Researcher: The target is a YbjN domain-containing protein from Alphaproteobacteria: MAPSQNQHDILLGDPIELVTRFVTNQDWLLQRRAENAVLVEVPGKWCDYQLAVTWQHNEEAMQVTCRIDVRCENDRMGDIALLAALLNQQIFMGHLALDIGTGELELRHTLPLRGAGGATPEQIEDVVDIMLGECEHCFPAIYQVAQGALSANDAAAAVMFTTEGEA

The starting minibinder is: DERSDRELAFSIRAHLWAFREFRNDPEEGAEFLRIAARLARELYERAARSGDEELAELAREFWERAERLLEELERRARR

Predicted complex (target, then binder):
């Protein structure tokens, strides 16, 4: 008799339930679980990230948003907006959006699931992990521009060469 | 509530931030804002007891923002 093979059938589940399980297994701080939302504080290399995962019932889509905890004064808002546009050219998954009211950037991604019947645990893990990685990769540039230490163009170029500069 | 002032402020900001994800469920969005307002009041009371004027002002701003957003949501729900 063959040994037990990988029994990982394609198991489709409720995205919010799967996220809750995933973040609990990571020992991240679960701030709130609502019926269609999970709020999580994620310890990161540069800061604690605020992760929100919501189920958008009408679109049948899971939306993942990660707030990057860097506050930008009003006089730096234009440079941060330009930086977001430049970084969005490089980001693999998600897009940066600027909250004008707070001067903070967030990374956003929507996973449409209509017709699928749910998500796999691997889809949840990948979306969350990749988005957190993008936040980590972009954070130094965001911080430097918010502090006025670099222009948006110089900061975005630095991110690109850091990615390419090491084997 | 056993959270530190910083943890409480972080949670208040998180709720004020996340409510916007519920454009198709305004009652759930309102609940996030009610939680933010409740936590902001708690933070204000802590700041007042400790004499931390800067924190008290921040907490009041959080509370006012939550209440304004709640009023906007309720106004939209009526028409």
């Amino acid at each position: 008799m063959a040994p037990s093979q990988n029994q990982h059938d394609i198991l489709l589940g409720d995205p919010i339930e799967l996220v809750t399980r995933f973040v609990t297994n990571q020992d991240w701080l679960l701030q709130r679980r609502a019926e269609n939302a999970v709020l999580v504080e994620v310890p990161g290399k540069w800061c604690d990230y605020q992760l929100a995962v919501t189920w958008q019932h009408n679109e049948e889509a899971m939306q993942v948003t990660c707030r990057i905890d860097v506050r930008c004064e009003n006089d730096r808002m234009g440079d941060i907006a330009l930086l977001a546009a430049l970084l969005n050219q490089q980001i693999f998954m998600g897009h940066l959006a600027l909250d004008i009211g707070t001067g903070e950037l967030e990374l956003r991604h929507t996973l449409p699931l209509r017709g699928a019947g749910g998500a796999t645990p691997e889809q949840i893990e990948d979306v969350v992990d990749i988005m957190l990685g993008e936040c980590e990769h972009c954070f130094p540039a965001i911080y430097q521009v918010a502090q006025g230490a670099l222009s948006a163009n110089d900061a975005a170029a630095a991110v690109m060469f850091t990615t390419e500069g090491e084997a | 509530d056993e959270r530190s002032d910083r943890e409480l402020a972080f949670s208040i900001r998180a709720h004020l931030w996340a409510f916007r994800e519920f454009r198709n469920d305004p009652e759930e969005g309102a609940e996030f804002l009610r939680i933010a307002a409740r936590l902001a009041r708690e933070l204000y009371e802590r700041a007042a007891r400790s004499g931390d004027e800067e924190l008290a002002e921040l907490a009041r701003e959080f509370w006012e923002r939550a209440e304004r957003l709640l009023e906007e949501l309720e106004r939209r729900a009526r028409r």

Modeller: All structures and effects on binding here are computed rather than measured.

Researcher: The first mutant changes binder Asn24 to Gly, Phe32 to Asp and Ile35 to Met. Asn24 contacts target Asn58 and Glu59, Phe32 covers target Arg32, Ala37 and Leu39, and Ile35 leans on that same arginine.

Modeller: The modelled interaction gets weaker, with no reliable placement, so the starting design remains our template. A charge against target Ala37 and Leu39 may be costly, but the replacements are not separated.

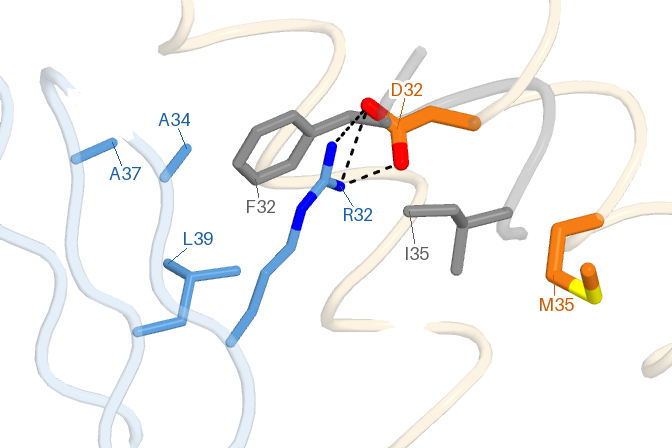
Binder Phe32 to Asp and Ile35 to Met, with old side chains gray, new ones orange, and target residues including Arg32 and Leu39 blue. The close-ups each come from a single predicted structure, whose polar contacts are dashed; the text follows the consensus of the predictions, so the two can differ.

Researcher: What about Phe10 to Gln, Ala14 to Gln and Ile35 to Trp? Phe10 rests on target Gln31, Glu41 and Gln50, Ala14 on Gln50, and Ile35 on Arg32.

Modeller: This is expected to be a much weaker binder. Its position is uncertain; lost aromatic packing or crowding could contribute.

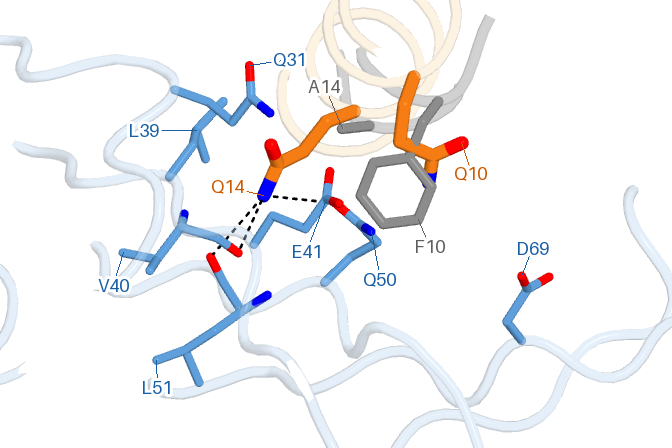
Ala14 to Gln and Phe10 to Gln near target Gln31, Glu41 and Gln50.

Researcher: And Phe22 to His? That binder loop residue lies against target Ala37 and Thr54.

Modeller: The modelled interaction gets far weaker. No dependable pose emerges, but this patch probably prefers a less polar side chain.

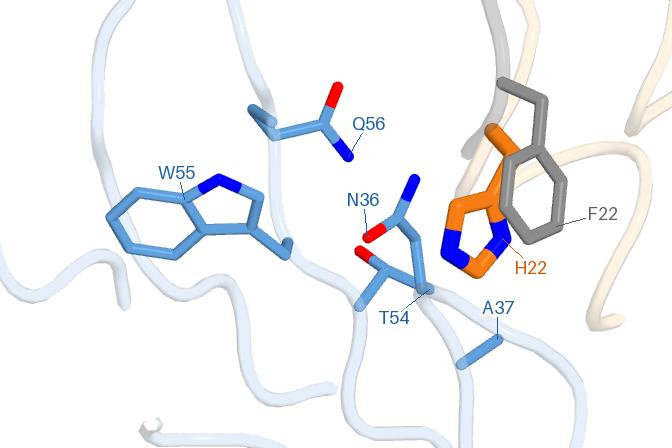
Phe22 to His, overlaid on the template's pose, beside target Ala37 and Thr54.

Researcher: Next come Arg20 to Leu, Asn24 to Ser and Ile35 to Arg. Arg20 forms salt bridges with target Asp99 and Glu106, Asn24 hydrogen-bonds to Glu59, and Ile35 meets Arg32.

Modeller: A much weaker binder is expected, with no clear docking. Lost salt bridges or repulsion from target Arg32 might be responsible.

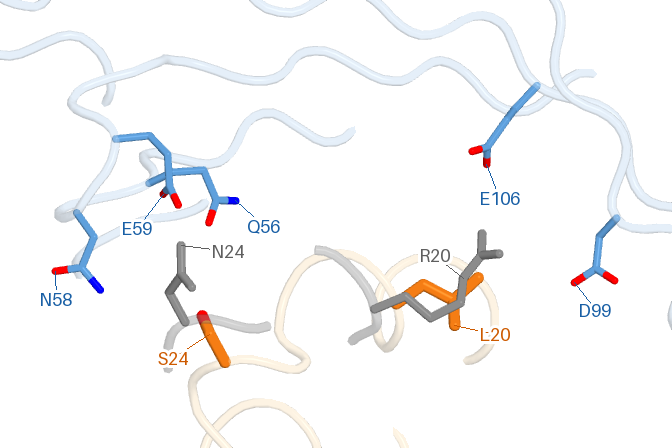
Arg20 to Leu and Asn24 to Ser near target Glu59, Asp99 and Glu106.

Researcher: What does Trp17 to Glu do? From the binder's first helix, the ring spans target Gln50, Ala52, Thr65, Cys66 and Arg67, and hydrogen-bonds to Glu106.

Modeller: It greatly weakens the modelled interaction, leaving the pose unresolved. Glutamate presumably covers these strands poorly and repels target Glu106.

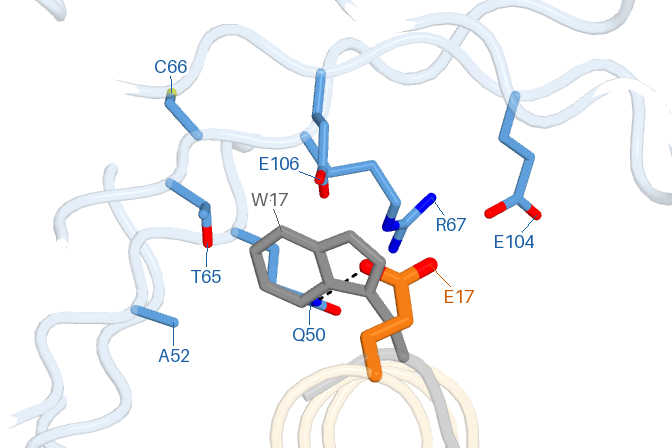
Trp17 to Glu among target Ala52, Thr65 and Glu106.

Researcher: Consider Arg23 to Lys, Phe32 to Tyr and Arg65 to Gln. Arg23 pairs with target Glu59, Phe32 covers Arg32, Ala37 and Leu39, and Arg65, in the third helix, grazes Thr102.

Modeller: The mutant is expected to bind far more weakly and cannot be placed confidently. Burying the tyrosine hydroxyl is one possible cost, though no replacement is isolated.

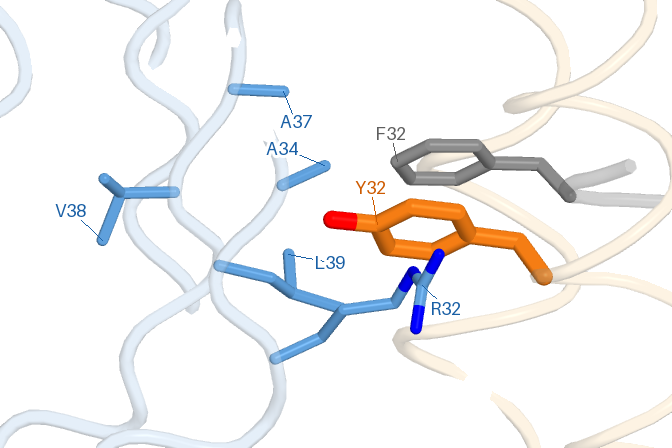
Phe32 to Tyr beside target Arg32, Ala37 and Leu39.

Researcher: How about Phe22 to Lys, at the contact with target Ala37 and Thr54?

Modeller: The modelled interaction gets much weaker, without a trustworthy pose. Like histidine, lysine points to a need for nonpolar packing here.

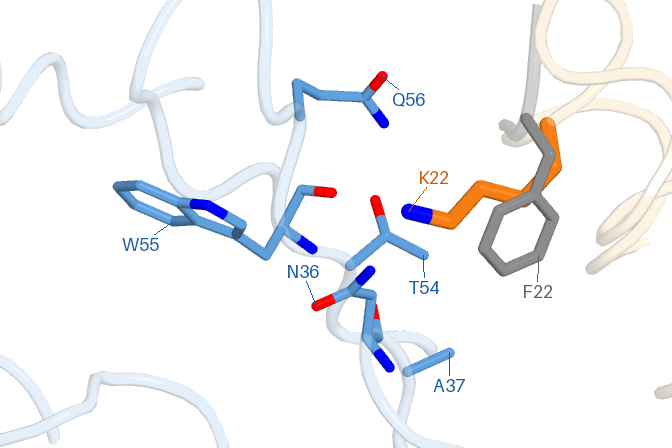
Phe22 to Lys, overlaid on the template's pose, near target Ala37 and Thr54.

Researcher: And Ala18 to Lys? This first-helix alanine touches target Leu39.

Modeller: That is expected to be a far weaker binder. The new contacts are uncertain, but a long, charged side chain probably cannot fit where the methyl sits.

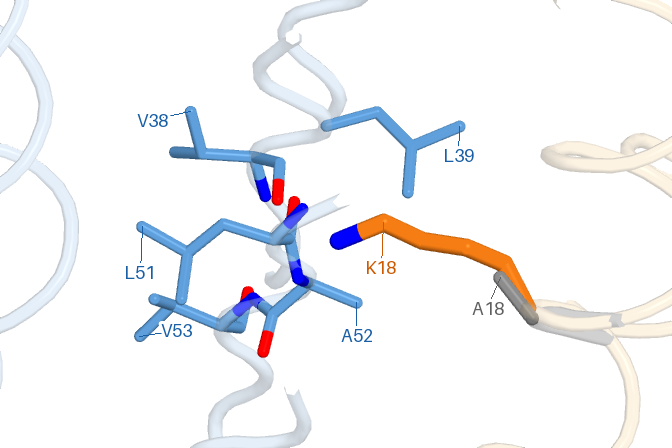
Ala18 to Lys, overlaid on the template's pose, by target Leu39 and Ala52.

Researcher: What about Arg13 to Val? The arginine pairs with target Asp69 but lies near the positive Arg67 and Arg71.

Modeller: The modelled interaction gets weaker, and the placement is unclear. Any relief from repulsion may be outweighed by valine's short reach and poorer fit to a helix.

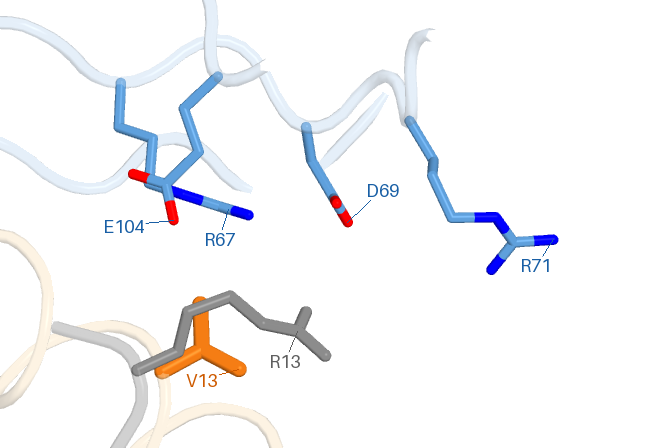
Arg13 to Val near target Arg67, Asp69 and Arg71.

Researcher: And Ala14 to Gly? Its methyl sits against target Gln50.

Modeller: The modelled interaction gets much stronger, and Gly14 enters the template. It only brushes target Leu39 and Gln50, while binder Trp17 gains packing against target Leu39, Glu104 and Glu106. Binder Phe10 loses target Gln31, and Arg13 loses its bridge to Asp69. Removing the methyl may let the helix settle closer to the strands.

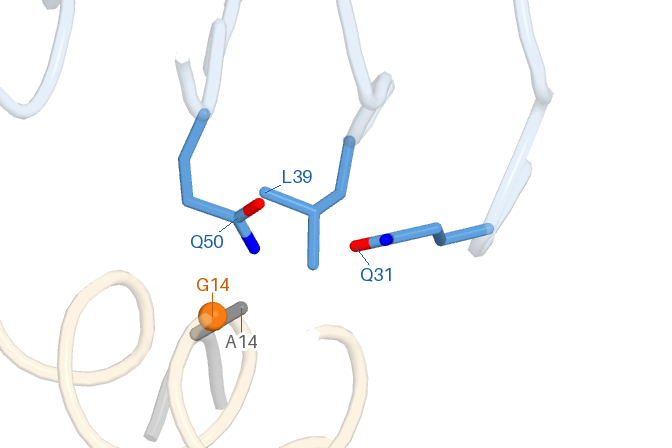
Ala14 to Gly beside target Gln31, Leu39 and Gln50.

Researcher: In the second helix, take Glu28 to His, Glu31 to Leu and Phe32 to Arg. Glu28 pairs with target Arg32, Glu31 skims it, and Phe32 covers it along with Ala37 and Leu39.

Modeller: A far weaker binder than the template is expected, with no settled pose. Together, the replacements plausibly trade attraction and packing at target Arg32 for repulsion.

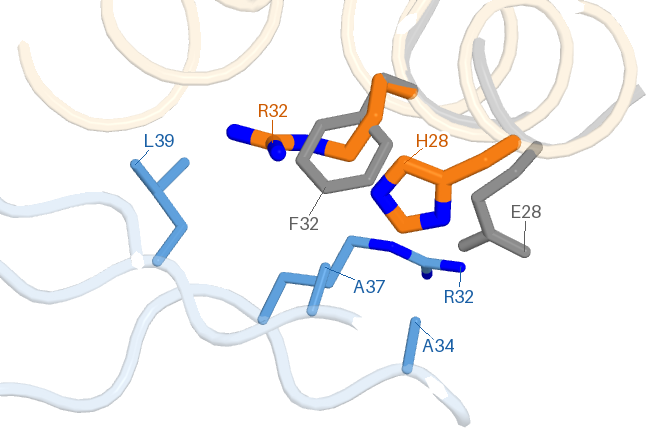
Phe32 to Arg and Glu28 to His, overlaid on the template's pose, near target Arg32 and Leu39.

Researcher: What about Glu21 to Leu, Phe22 to Met and Ile35 to Val? Glu21 touches target Thr54, bonds through backbone to Gln56, and pairs with Arg108 close to Glu106. Phe22 meets target Ala37 and Thr54, and Ile35 meets Arg32.

Modeller: This is expected to be a stronger binder, and all three join the template. Leu21 keeps the backbone bond and rests on target Thr65, Met22 preserves the ring's contacts, and Val35 scarcely reaches Arg32. Binder Asn24 adds hydrogen bonds to target Gln56 and His57. Removing a negative charge near target Glu106 may help, but the gain belongs to the combination.

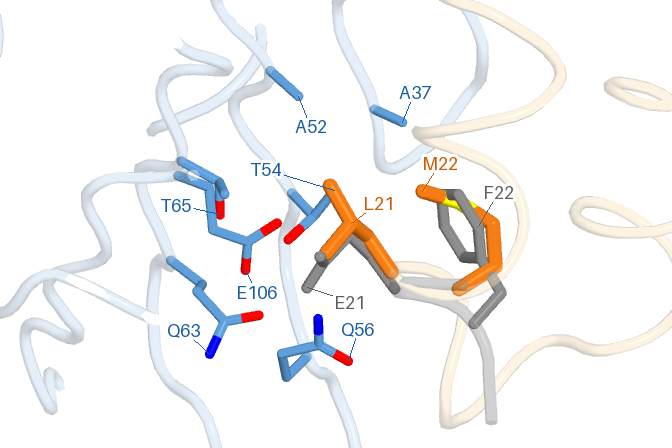
Glu21 to Leu and Phe22 to Met near target Ala37, Thr54 and Thr65.

Researcher: Now Ser11 to Asp, Trp17 to Phe and Asn24 to Gly. Ser11 grazes target Gln31, Trp17 spans the strands around Ala52 and bonds to Glu106, and Asn24 hydrogen-bonds along Gln56 to Glu59.

Modeller: The modelled interaction is essentially unchanged, so the template stays. Asp11 hydrogen-bonds to target Gln31 but approaches the negative Glu41. Phe17 lies on target Leu39, Ala52, Thr65, Arg67 and Glu106, while Gly24 makes no lasting contact. Gains and losses may cancel.

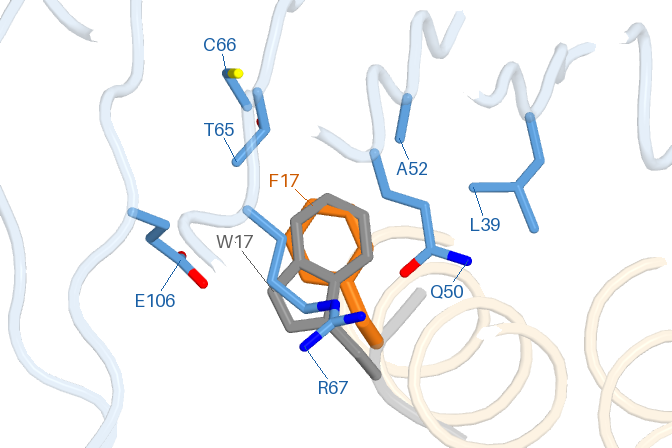
Trp17 to Phe among target Leu39, Ala52 and Arg67.

Researcher: And Trp17 to Tyr alone? The indole covers target Leu39, Gln50, Ala52, Thr65, Cys66, Arg67 and Glu104, besides bonding to Glu106.

Modeller: The modelled interaction gets weaker. Tyrosine hydrogen-bonds to target Thr65 and Glu106 but loses Leu39, Cys66 and Glu104. Those bonds may not repay the cost of taking its hydroxyl out of water.

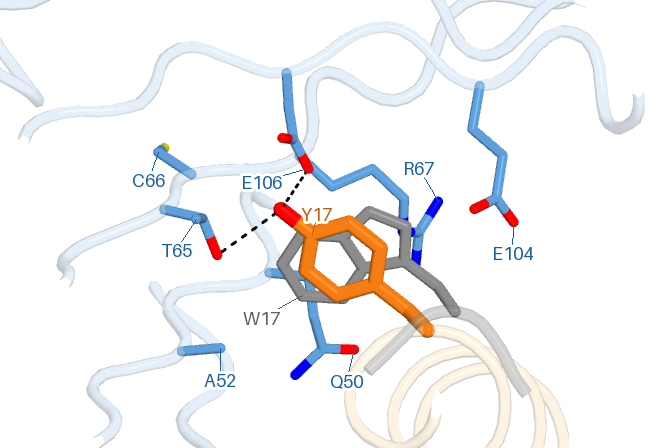
Trp17 to Tyr near target Thr65, Arg67 and Glu106.

Researcher: And Trp17 to Phe alone, starting from those same contacts?

Modeller: A stronger binder is expected, and it becomes the template. Phe17 packs against target Leu39, Gln50, Ala52, Thr65, Arg67 and Glu106. Binder Phe10, Arg13 and Ala18 gain packing on target Asp69, Arg71 and Leu39, respectively, though Met22 loses Thr54 and His15 loses Arg32. A compact, nonpolar ring seems to seat the helix better. Evidently Asp11, Gly24 or both offset this benefit in the earlier combination.

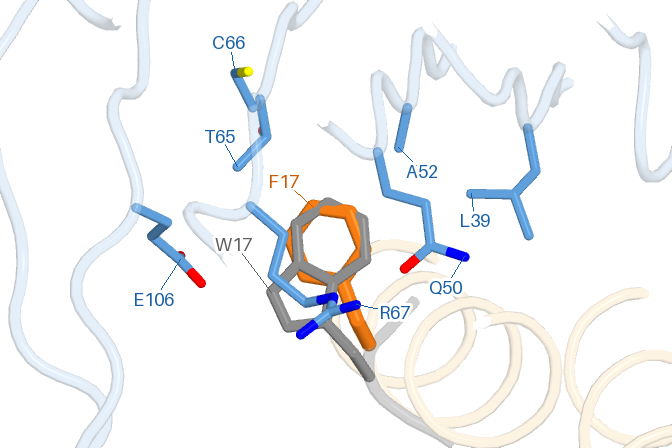
Trp17 to Phe beside target Leu39, Gln50 and Glu106.

Researcher: What does Ala18 to Arg do to the position facing target Leu39?

Modeller: The modelled interaction gets far weaker, with no reliable arrangement. As with lysine, bulk and charge are the likely problems.

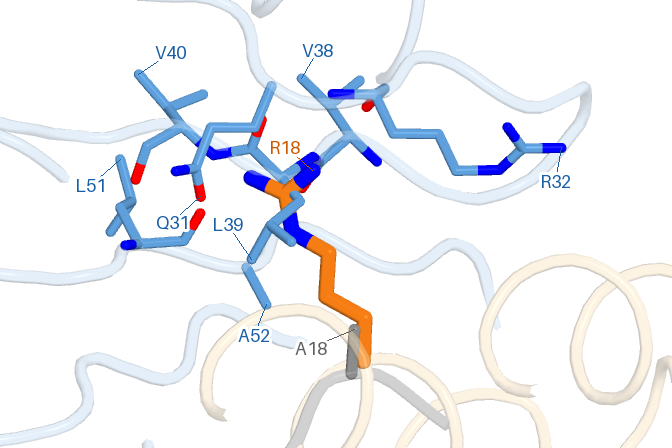
Ala18 to Arg, overlaid on the template's pose, near target Leu39 and Ala52.

Researcher: Consider Phe10 to Asn, Arg13 to Trp and Glu31 to Tyr. Phe10 contacts target Glu41, Asp48, Tyr49, Gln50 and Asp69, Arg13 lies along Arg67 and Arg71, and Glu31 brushes Arg32.

Modeller: This is expected to be a much weaker binder. Without a credible pose, contacts cannot explain it, though losing the Phe10 ring may contribute.

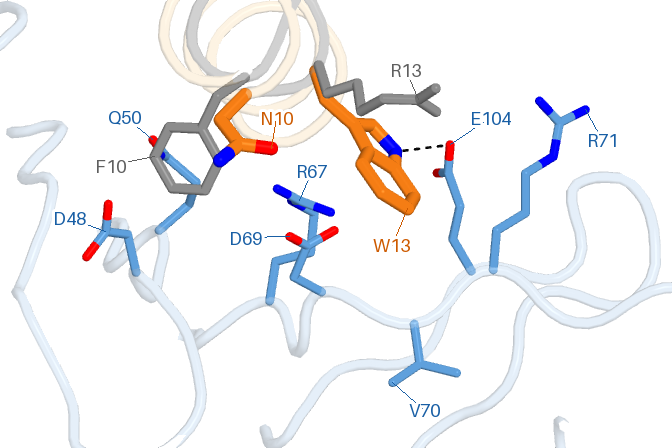
Phe10 to Asn and Arg13 to Trp near target Gln50, Arg67 and Arg71.

Researcher: Which design comes out best overall?

Modeller: The one carrying Gly14, Phe17, Leu21, Met22 and Val35. It has a confidently modelled interface and is expected to be a far stronger binder than the start: DERSDRELAFSIRGHLFAFRLMRNDPEEGAEFLRVAARLARELYERAARSGDEELAELAREFWERAERLLEELERRARR

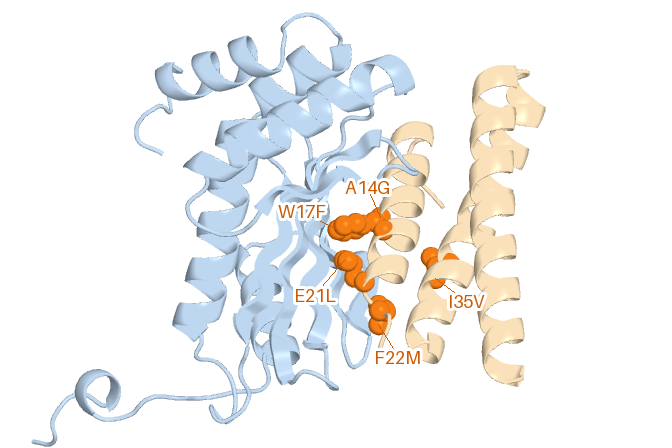
The final complex, with the target pale blue, the binder pale orange and side chains that differ from the start as orange spheres.

Researcher: What does this target want from a binder?

Modeller: The predictions favor a helix lying close against the target's strands, with glycine at binder position 14 facing Gln50, a nonpolar phenyl ring at 17 over Leu39, Ala52 and Thr65, and a small residue at 18. Position 22 appears to need a hydrophobic side chain against target Ala37, and arginine fares better than valine at 13.

With support only from contacts and combined replacements, they also favor binder Phe10, Leu21 and Phe32 for packing, Arg20 for salt bridges to target Asp99 and Glu106, and Asn24 for hydrogen bonds along target Gln56 to Glu59. They disfavor glutamate or tyrosine at binder position 17, long charged side chains at 18, and polar or charged ones at 22.